Fitting a minibinder to a LIM domain

How can a small protein grip a surface where greasy side chains lie among charges and exposed backbone? It has to cover the nonpolar parts without stranding polar groups that water would otherwise satisfy. That is the problem posed by this LIM zinc-binding domain-containing protein from Bdelloidea. Every structure and outcome here is a prediction, and none rests on a binding measurement.

The target sequence is: MSSKCFYCERVFVNGDRKSKYNNLEYHQECFRCSTCNQPIKQSFYNLGNDEYRCSDCQKKLDVVIKCARCSQEIEDGSYIEYKGEPVHANCFACYSCEQLLGKMLYVEHDDQPYCVPCHMEQFAQACAVCQRSFPPGTSTRKFGDQYFHIECFRCFHCGKIILTKNYVINDDQQRVCDMCSSIS

The 92-residue starting binder, the current lead at the outset, is: MRIYDAAERNGGLAGKSEEERRAALAELEALARRRRVTPEDIEQFAEQARIYRRRARRRYPDDPEAQGEAVSQFFFYLLGVVPLRRAPELRQ

Computed backbone of the complex, before any changes:
Amino acid sequence: MSSKCFYCERVFVNGDRKSKYNNLEYHQECFRCSTCNQPIKQSFYNLGNDEYRCSDCQKKLDVVIKCARCSQEIEDGSYIEYKGEPVHANCFACYSCEQLLGKMLYVEHDDQPYCVPCHMEQFAQACAVCQRSFPPGTSTRKFGDQYFHIECFRCFHCGKIILTKNYVINDDQQRVCDMCSSIS
Amino acid sequence: MRIYDAAERNGGLAGKSEEERRAALAELEALARRRRVTPEDIEQFAEQARIYRRRARRRYPDDPEAQGEAVSQFFFYLLGVVPLRRAPELRQ
Repeated sequence: MSSKCFYCERVFVNGDRKSKYNNLEYHQECFRCSTCNQPIKQSFYNLGNDEYRCSDCQKKLDVVIKCARCSQEIEDGSYIEYKGEPVHANCFACYSCEQLLGKMLYVEHDDQPYCVPCHMEQFAQACAVCQRSFPPGTSTRKFGDQYFHIECFRCFHCGKIILTKNYVINDDQQRVCDMCSSIS
Repeated sequence: MRIYDAAERNGGLAGKSEEERRAALAELEALARRRRVTPEDIEQFAEQARIYRRRARRRYPDDPEAQGEAVSQFFFYLLGVVPLRRAPELRQ
């Protein structure tokens, strides 16, 4: 007839205040956090197996900081913040060669950090003729997957800069301006 | 240290005539000025140029002119092309 508190196993009496979770009833003071063993009076988290955690204890768990690179805890020490995530100072390294970036200037590519040497070797575009890269503001000509300085995009026969789209590719895969192609 | 000292120390002007050296140095200085580089930045550039020079020496072991051109191209890339970022600050 009378139910029992799940925590203390005493039968409820008149005037007892009850809480009920997962078909189990508790005295108000017996519904407790499994972490700190204090009565839960406000919001809480259900841990399963009839265990609960108060919001204060859950907040303490949320302050554990783990390195985004190695997944290990960053113990009471310094870390860097990269892309909004904590990283050990010794885990902040070039994505390609793993050189530690530390206090070095670096470059981002696809949201990953690189040292400048690796970035140049892997991603720099260079003129297909002279092999030099393009400073900011340099006008370039694109053909297929290759880029050219304007002054390097020249007719094979006459050597003049090809300024328009009016050119042909000869049988040897050479660019020839329309004037030179019409003569032969 | 000036930017052209970092370039010369790493062999970036090998094989150039005196006029070519002067023109290249002027261009590098103009790029450095536009980017507002500091002496600390130049030390960082020199360190990364040293790394790149070692790679260029392995790639072109018997060609000091090719090595110098590679280092020169690296400085123009570093100063003229890449959006450099400074190291994030440590948090306590």

Binder Tyr77, in helix 4, lies against target Val116, His119, Met120 and Ala124 and hydrogen-bonds to His119. Beside it, Phe76 rests on target Arg132, and Gly80 grazes target Pro135 and Pro136. What happens with F76E, Y77L and G80W? Computed binding goes down sharply, and no reliable complex emerges. Leucine cannot make the hydrogen bond, and tryptophan may crowd the prolines, but the effects cannot be separated.

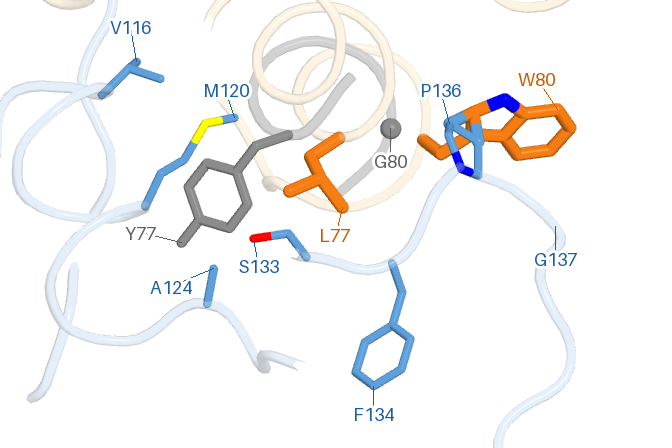
Y77L and G80W near target Val116, Met120 and Pro136, with old side chains gray, new ones orange and target residues blue. Each close-up shows one of several predicted models, with close polar atoms joined by dashes; the text goes by what most predictions agree on, which may be fewer bonds.

Would F76L, Y77H and G80I suit those same contacts? This mutant is predicted to be very harmful, again with an uncertain placement. Histidine can hydrogen-bond, but it is shorter than tyrosine and may cover less of the patch.

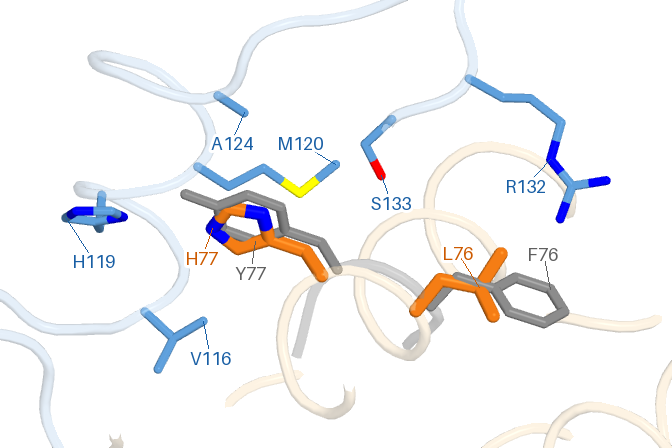
Y77H and F76L, laid onto the earlier design's pose, near target His119, Met120 and Arg132.

In the binder's tail, Arg85 pairs backbones with target Tyr106 and forms a salt bridge with Glu108, while Ala87 touches target Lys103. Glu69, in helix 4, has no steady partner. What do E69P, R85N and A87H do? Computed binding goes far down, leaving no trustworthy structure. Proline may disturb the helix, though the tail substitutions could also contribute.

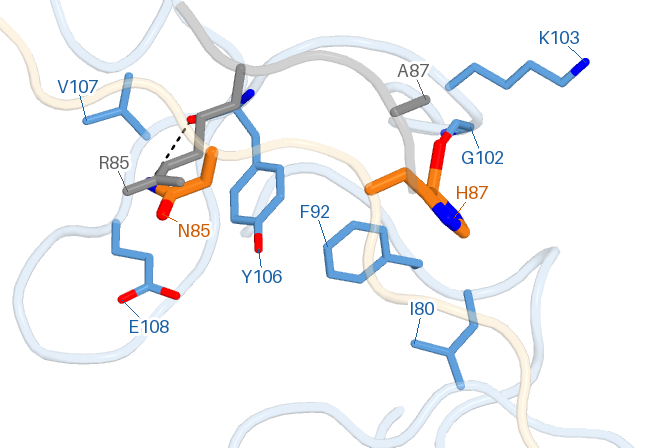
A87H and R85N near target Lys103, Tyr106 and Glu108.

Binder Leu84 touches target Leu105, and Leu90 touches target Ser78 and Tyr79. How do L84I and L90F fare alongside Y77F, which removes only the hydroxyl from the ring beside target His119? The set is predicted to be very harmful, and the binder finds no settled position. Losing that hydrogen bond is a plausible cause, though it is not isolated.

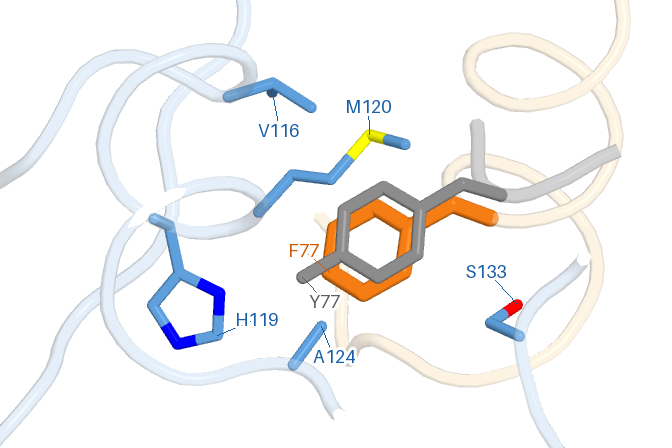
Y77F near target Val116, His119 and Met120.

Binder Arg91 pairs backbones with target Tyr79 and makes a salt bridge with target Glu81. Binder Val81 skims target Ser133 through Pro136, and Glu69 is free. Where do E69Q, V81I and R91L lead? Computed binding goes down. Ile81 gains target Val107 and Pro136, and Leu91 keeps the backbone bond, but the lost salt bridge may outweigh the extra packing.

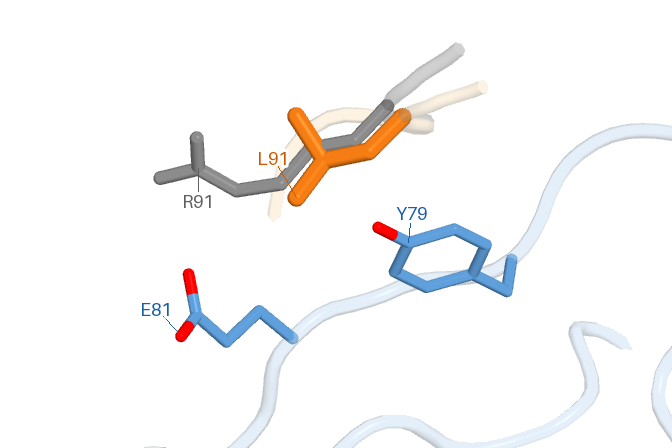
R91L beside target Tyr79 and Glu81.

On binder helix 3, Gln44 hydrogen-bonds to the backbone of target Lys103 and Leu105, and Phe45 leans on Leu105. What if Q44V and F45W accompany Y77N at the target's His119 patch? The combination is predicted to be severely harmful, with no dependable binding mode. Valine's side chain cannot hydrogen-bond and asparagine offers little nonpolar surface, so both helices may lose their hold.

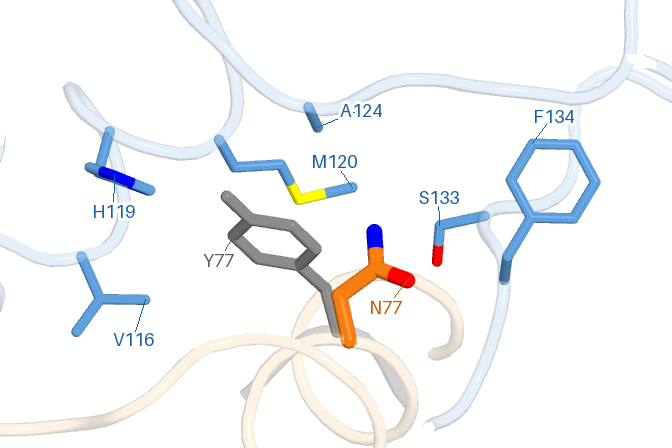
Y77N, laid onto the earlier design's pose, near target Val116, His119 and Met120.

Binder Phe76 meets target Arg132, Tyr77 covers the patch around target Met120, and Val81 skirts the target prolines. What comes of F76D, Y77R and V81F? Computed binding goes down steeply, and the arrangement is unresolved. Aspartate might pair with the target arginine, but a charge at binder position 77 probably suits its largely nonpolar surroundings poorly.

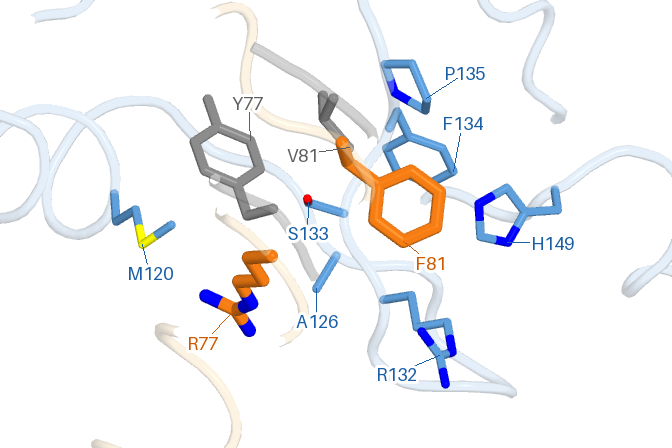
Y77R and V81F near target Met120, Arg132 and Phe134.

Binder Glu89 only brushes target Tyr79 through Glu81. How does E89I do with Y77H and R85H, which alter the partners of target His119 and Glu108? The mutant is predicted to be very harmful. Ile89 reaches target Ile80, but His85 loses the salt bridge. His77 still bonds to target His119 yet lets go of Val116, suggesting that the hydrogen bond alone cannot replace tyrosine.

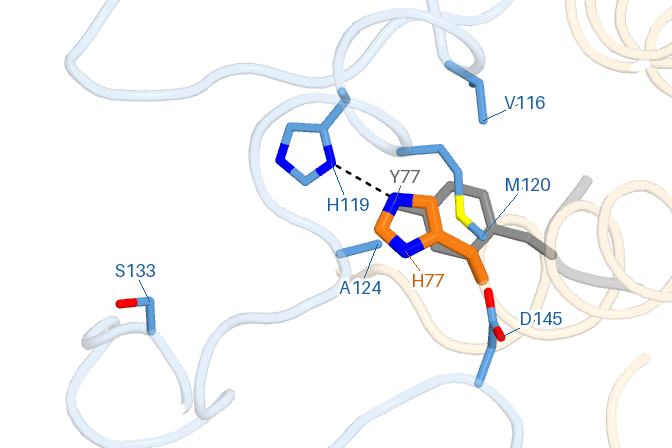
Y77H near target Val116, His119, Met120 and Ala124.

Binder Asp41 in helix 3 and Arg86 in the tail both touch target Leu105, while Ile51 sits on target Pro117. What follows from D41S, I51E and R86H? Computed binding goes down. His86 keeps its contact, but Ser41 loses its own and Glu51 scarcely reaches the proline, so thinner nonpolar packing may be responsible.

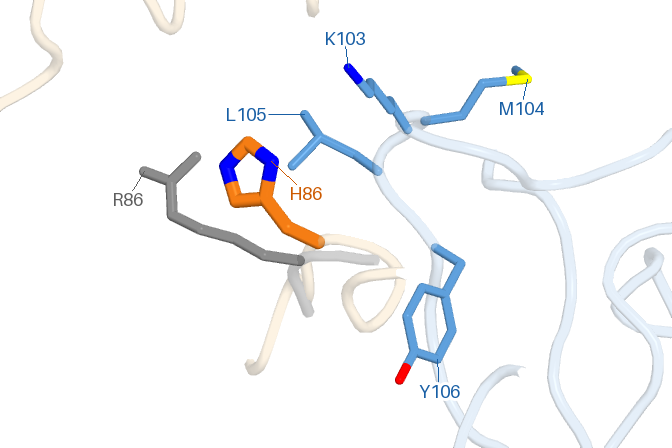
R86H beside target Met104, Leu105 and Tyr106.

In binder helix 4, Ser72 has no steady partner, Gln73 touches target Arg132 and bonds to the backbone of Gln131, and Leu84 rests on target Leu105. What about S72M, Q73N and L84Y? They are predicted to be helpful, and this mutant becomes the current lead. Asn73 and Tyr84 keep the old contacts, and Met72 adds none. Elsewhere, binder Ala87 gains a backbone bond with target Met104, and Val81 settles on target Pro135. A subtle repositioning may explain the gain, but no single substitution can claim it.

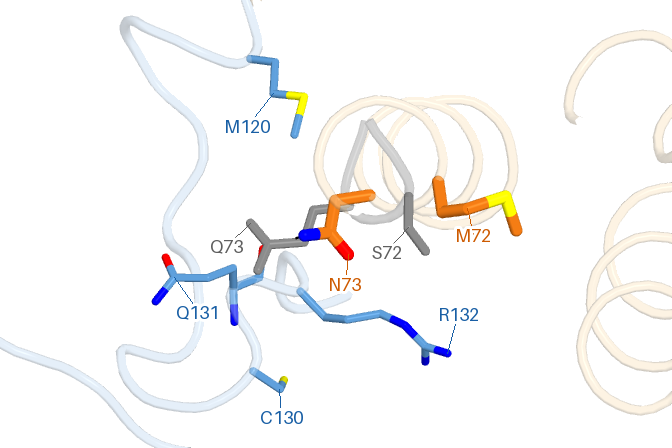
Q73N and S72M near target Met120, Gln131 and Arg132.

Binder Val81 now lies on target Ser133 and Pro135, Phe76 remains on target Arg132, and Glu89 stays peripheral. How does the current lead respond to F76L, V81T and E89L? Computed binding goes down. Leu76 keeps its contact, while Thr81 trades packing for a bond to the backbone of target Pro136. That trade may be unfavorable, and binder Arg59 also loses its salt bridge with target Glu121.

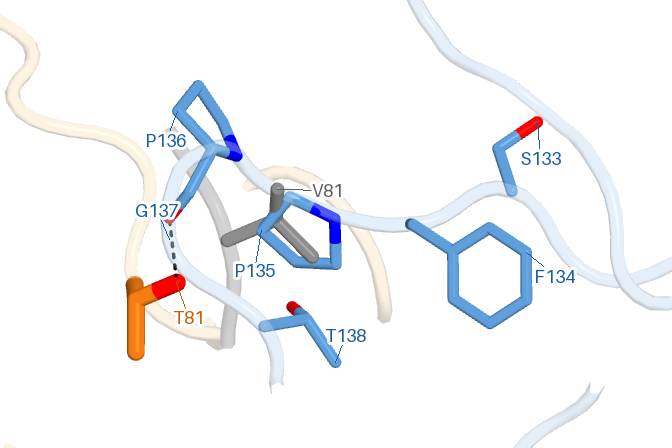
V81T near target Ser133, Pro135 and Pro136.

Binder Gln48 bonds to the backbone of target Leu105, Tyr52 spans target Pro117, Met120 and Glu121, and Leu78 touches target Val116. What is the effect of Q48E, Y52A and L78I? They are predicted to be harmful. Glu48 and Ile78 preserve their contacts, but Ala52 reaches nothing steadily, making the missing ring the likeliest cause.

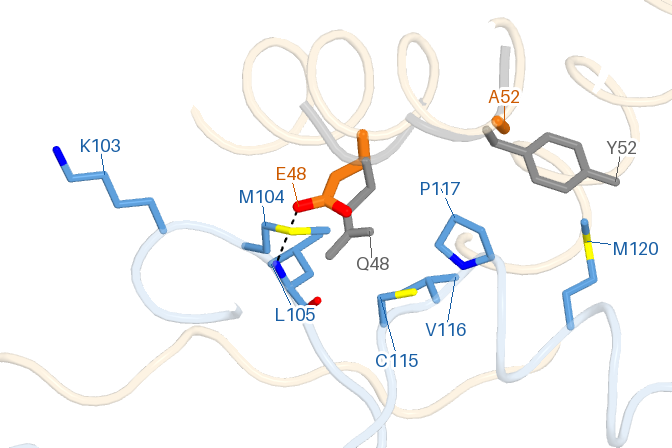
Q48E and Y52A near target Leu105, Pro117 and Met120.

In the current lead, Glu27 on helix 2 forms a salt bridge with target Arg132, Gln44 bonds to the backbone of target Leu105, and Arg86 hovers near that leucine. What do E27D, Q44R and R86Y bring? Computed binding goes down. Tyr86 gains Leu105, but Asp27 and Arg44 lose their partners. Aspartate keeps the charge but may be too short to deliver it.

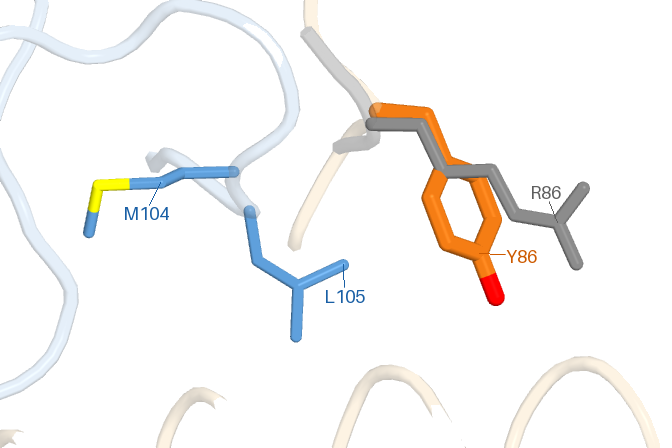
R86Y beside target Met104 and Leu105.

Binder Leu25, on helix 2, has no steady target contact, Gln48 bonds to the backbone of target Leu105, and Arg85 engages target Tyr106 and Glu108. How do L25A, Q48L and R85V turn out? The mutant is predicted to be helpful and becomes the current lead. Leu48 gives up the hydrogen bond but covers target Met104 and Leu105, a good nonpolar match. Val85 makes little contact, yet binder Arg86 takes over the backbone bond and salt bridge. Binder Asn73 also gains bonds to target Ser133. Any of these shifts may contribute.

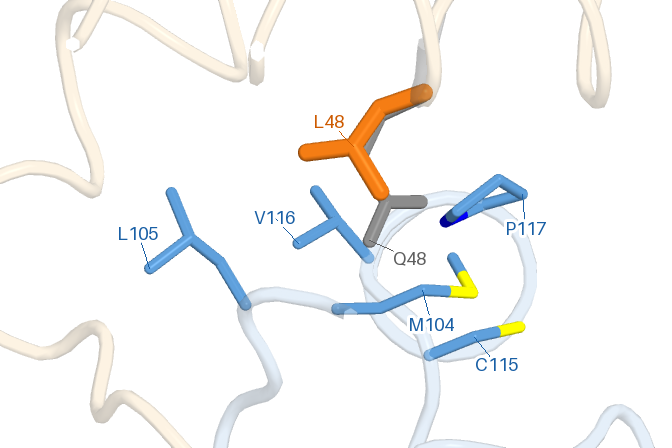
Q48L near target Met104, Leu105 and Val116.

Binder Val81 now rests on target Pro135 and Pro136, and Tyr84 on Pro136. Binder Glu89 pairs backbones with target Glu81, bringing like charges close. What results from V81D, Y84D and E89L? Computed binding goes far down. Leu89 removes the repulsion and keeps the backbone bond, but both aspartates leave the prolines, probably because carboxylates prefer water to nonpolar rings.

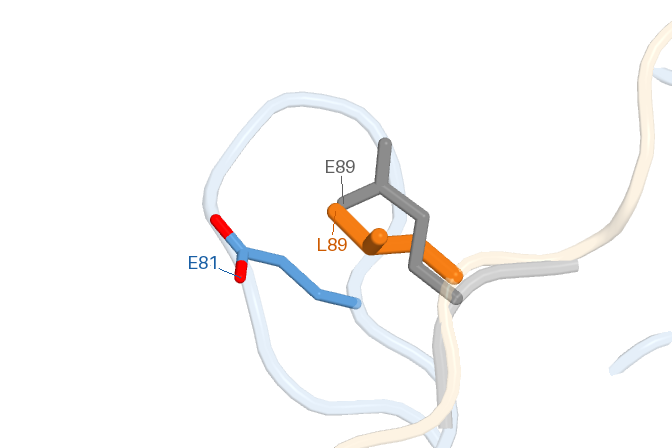
E89L beside target Glu81.

The best design overall carries L25A, Q48L, S72M, Q73N, L84Y and R85V. Its predicted binding is far better than the start's, with a confidently modelled interface.

Its sequence is: MRIYDAAERNGGLAGKSEEERRAAAAELEALARRRRVTPEDIEQFAELARIYRRRARRRYPDDPEAQGEAVMNFFFYLLGVVPYVRAPELRQ

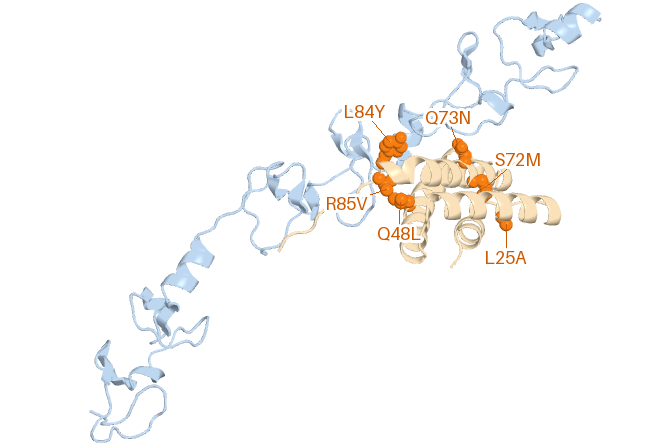
The final complex, with the target pale blue, the binder pale orange and side chains that differ from the start as orange spheres.

So what does this target want? The predictions favor tyrosine at binder position 77, covering the target's Val116 and Met120 patch while bonding to His119. Every mutant replacing it fares far worse, although each carries other substitutions. Binder Tyr52, Phe74 and Leu78 extend that cover, Phe45 and Leu48 meet target Leu105, and Val81 and Tyr84 supply nonpolar surface for the target prolines.

Around this packing, the predictions favor long charged side chains: binder Glu27 for target Arg132, Arg55 and Arg59 for target Glu121, Arg86 for target Glu108, and Arg91 for target Glu81. Binder Asn73 bonds to target Ser133, and the tail pairs with exposed target backbone. The changes to avoid appear to be shrinking the central aromatic residues, placing acids against the prolines, and giving up a salt bridge that no neighbor can take over.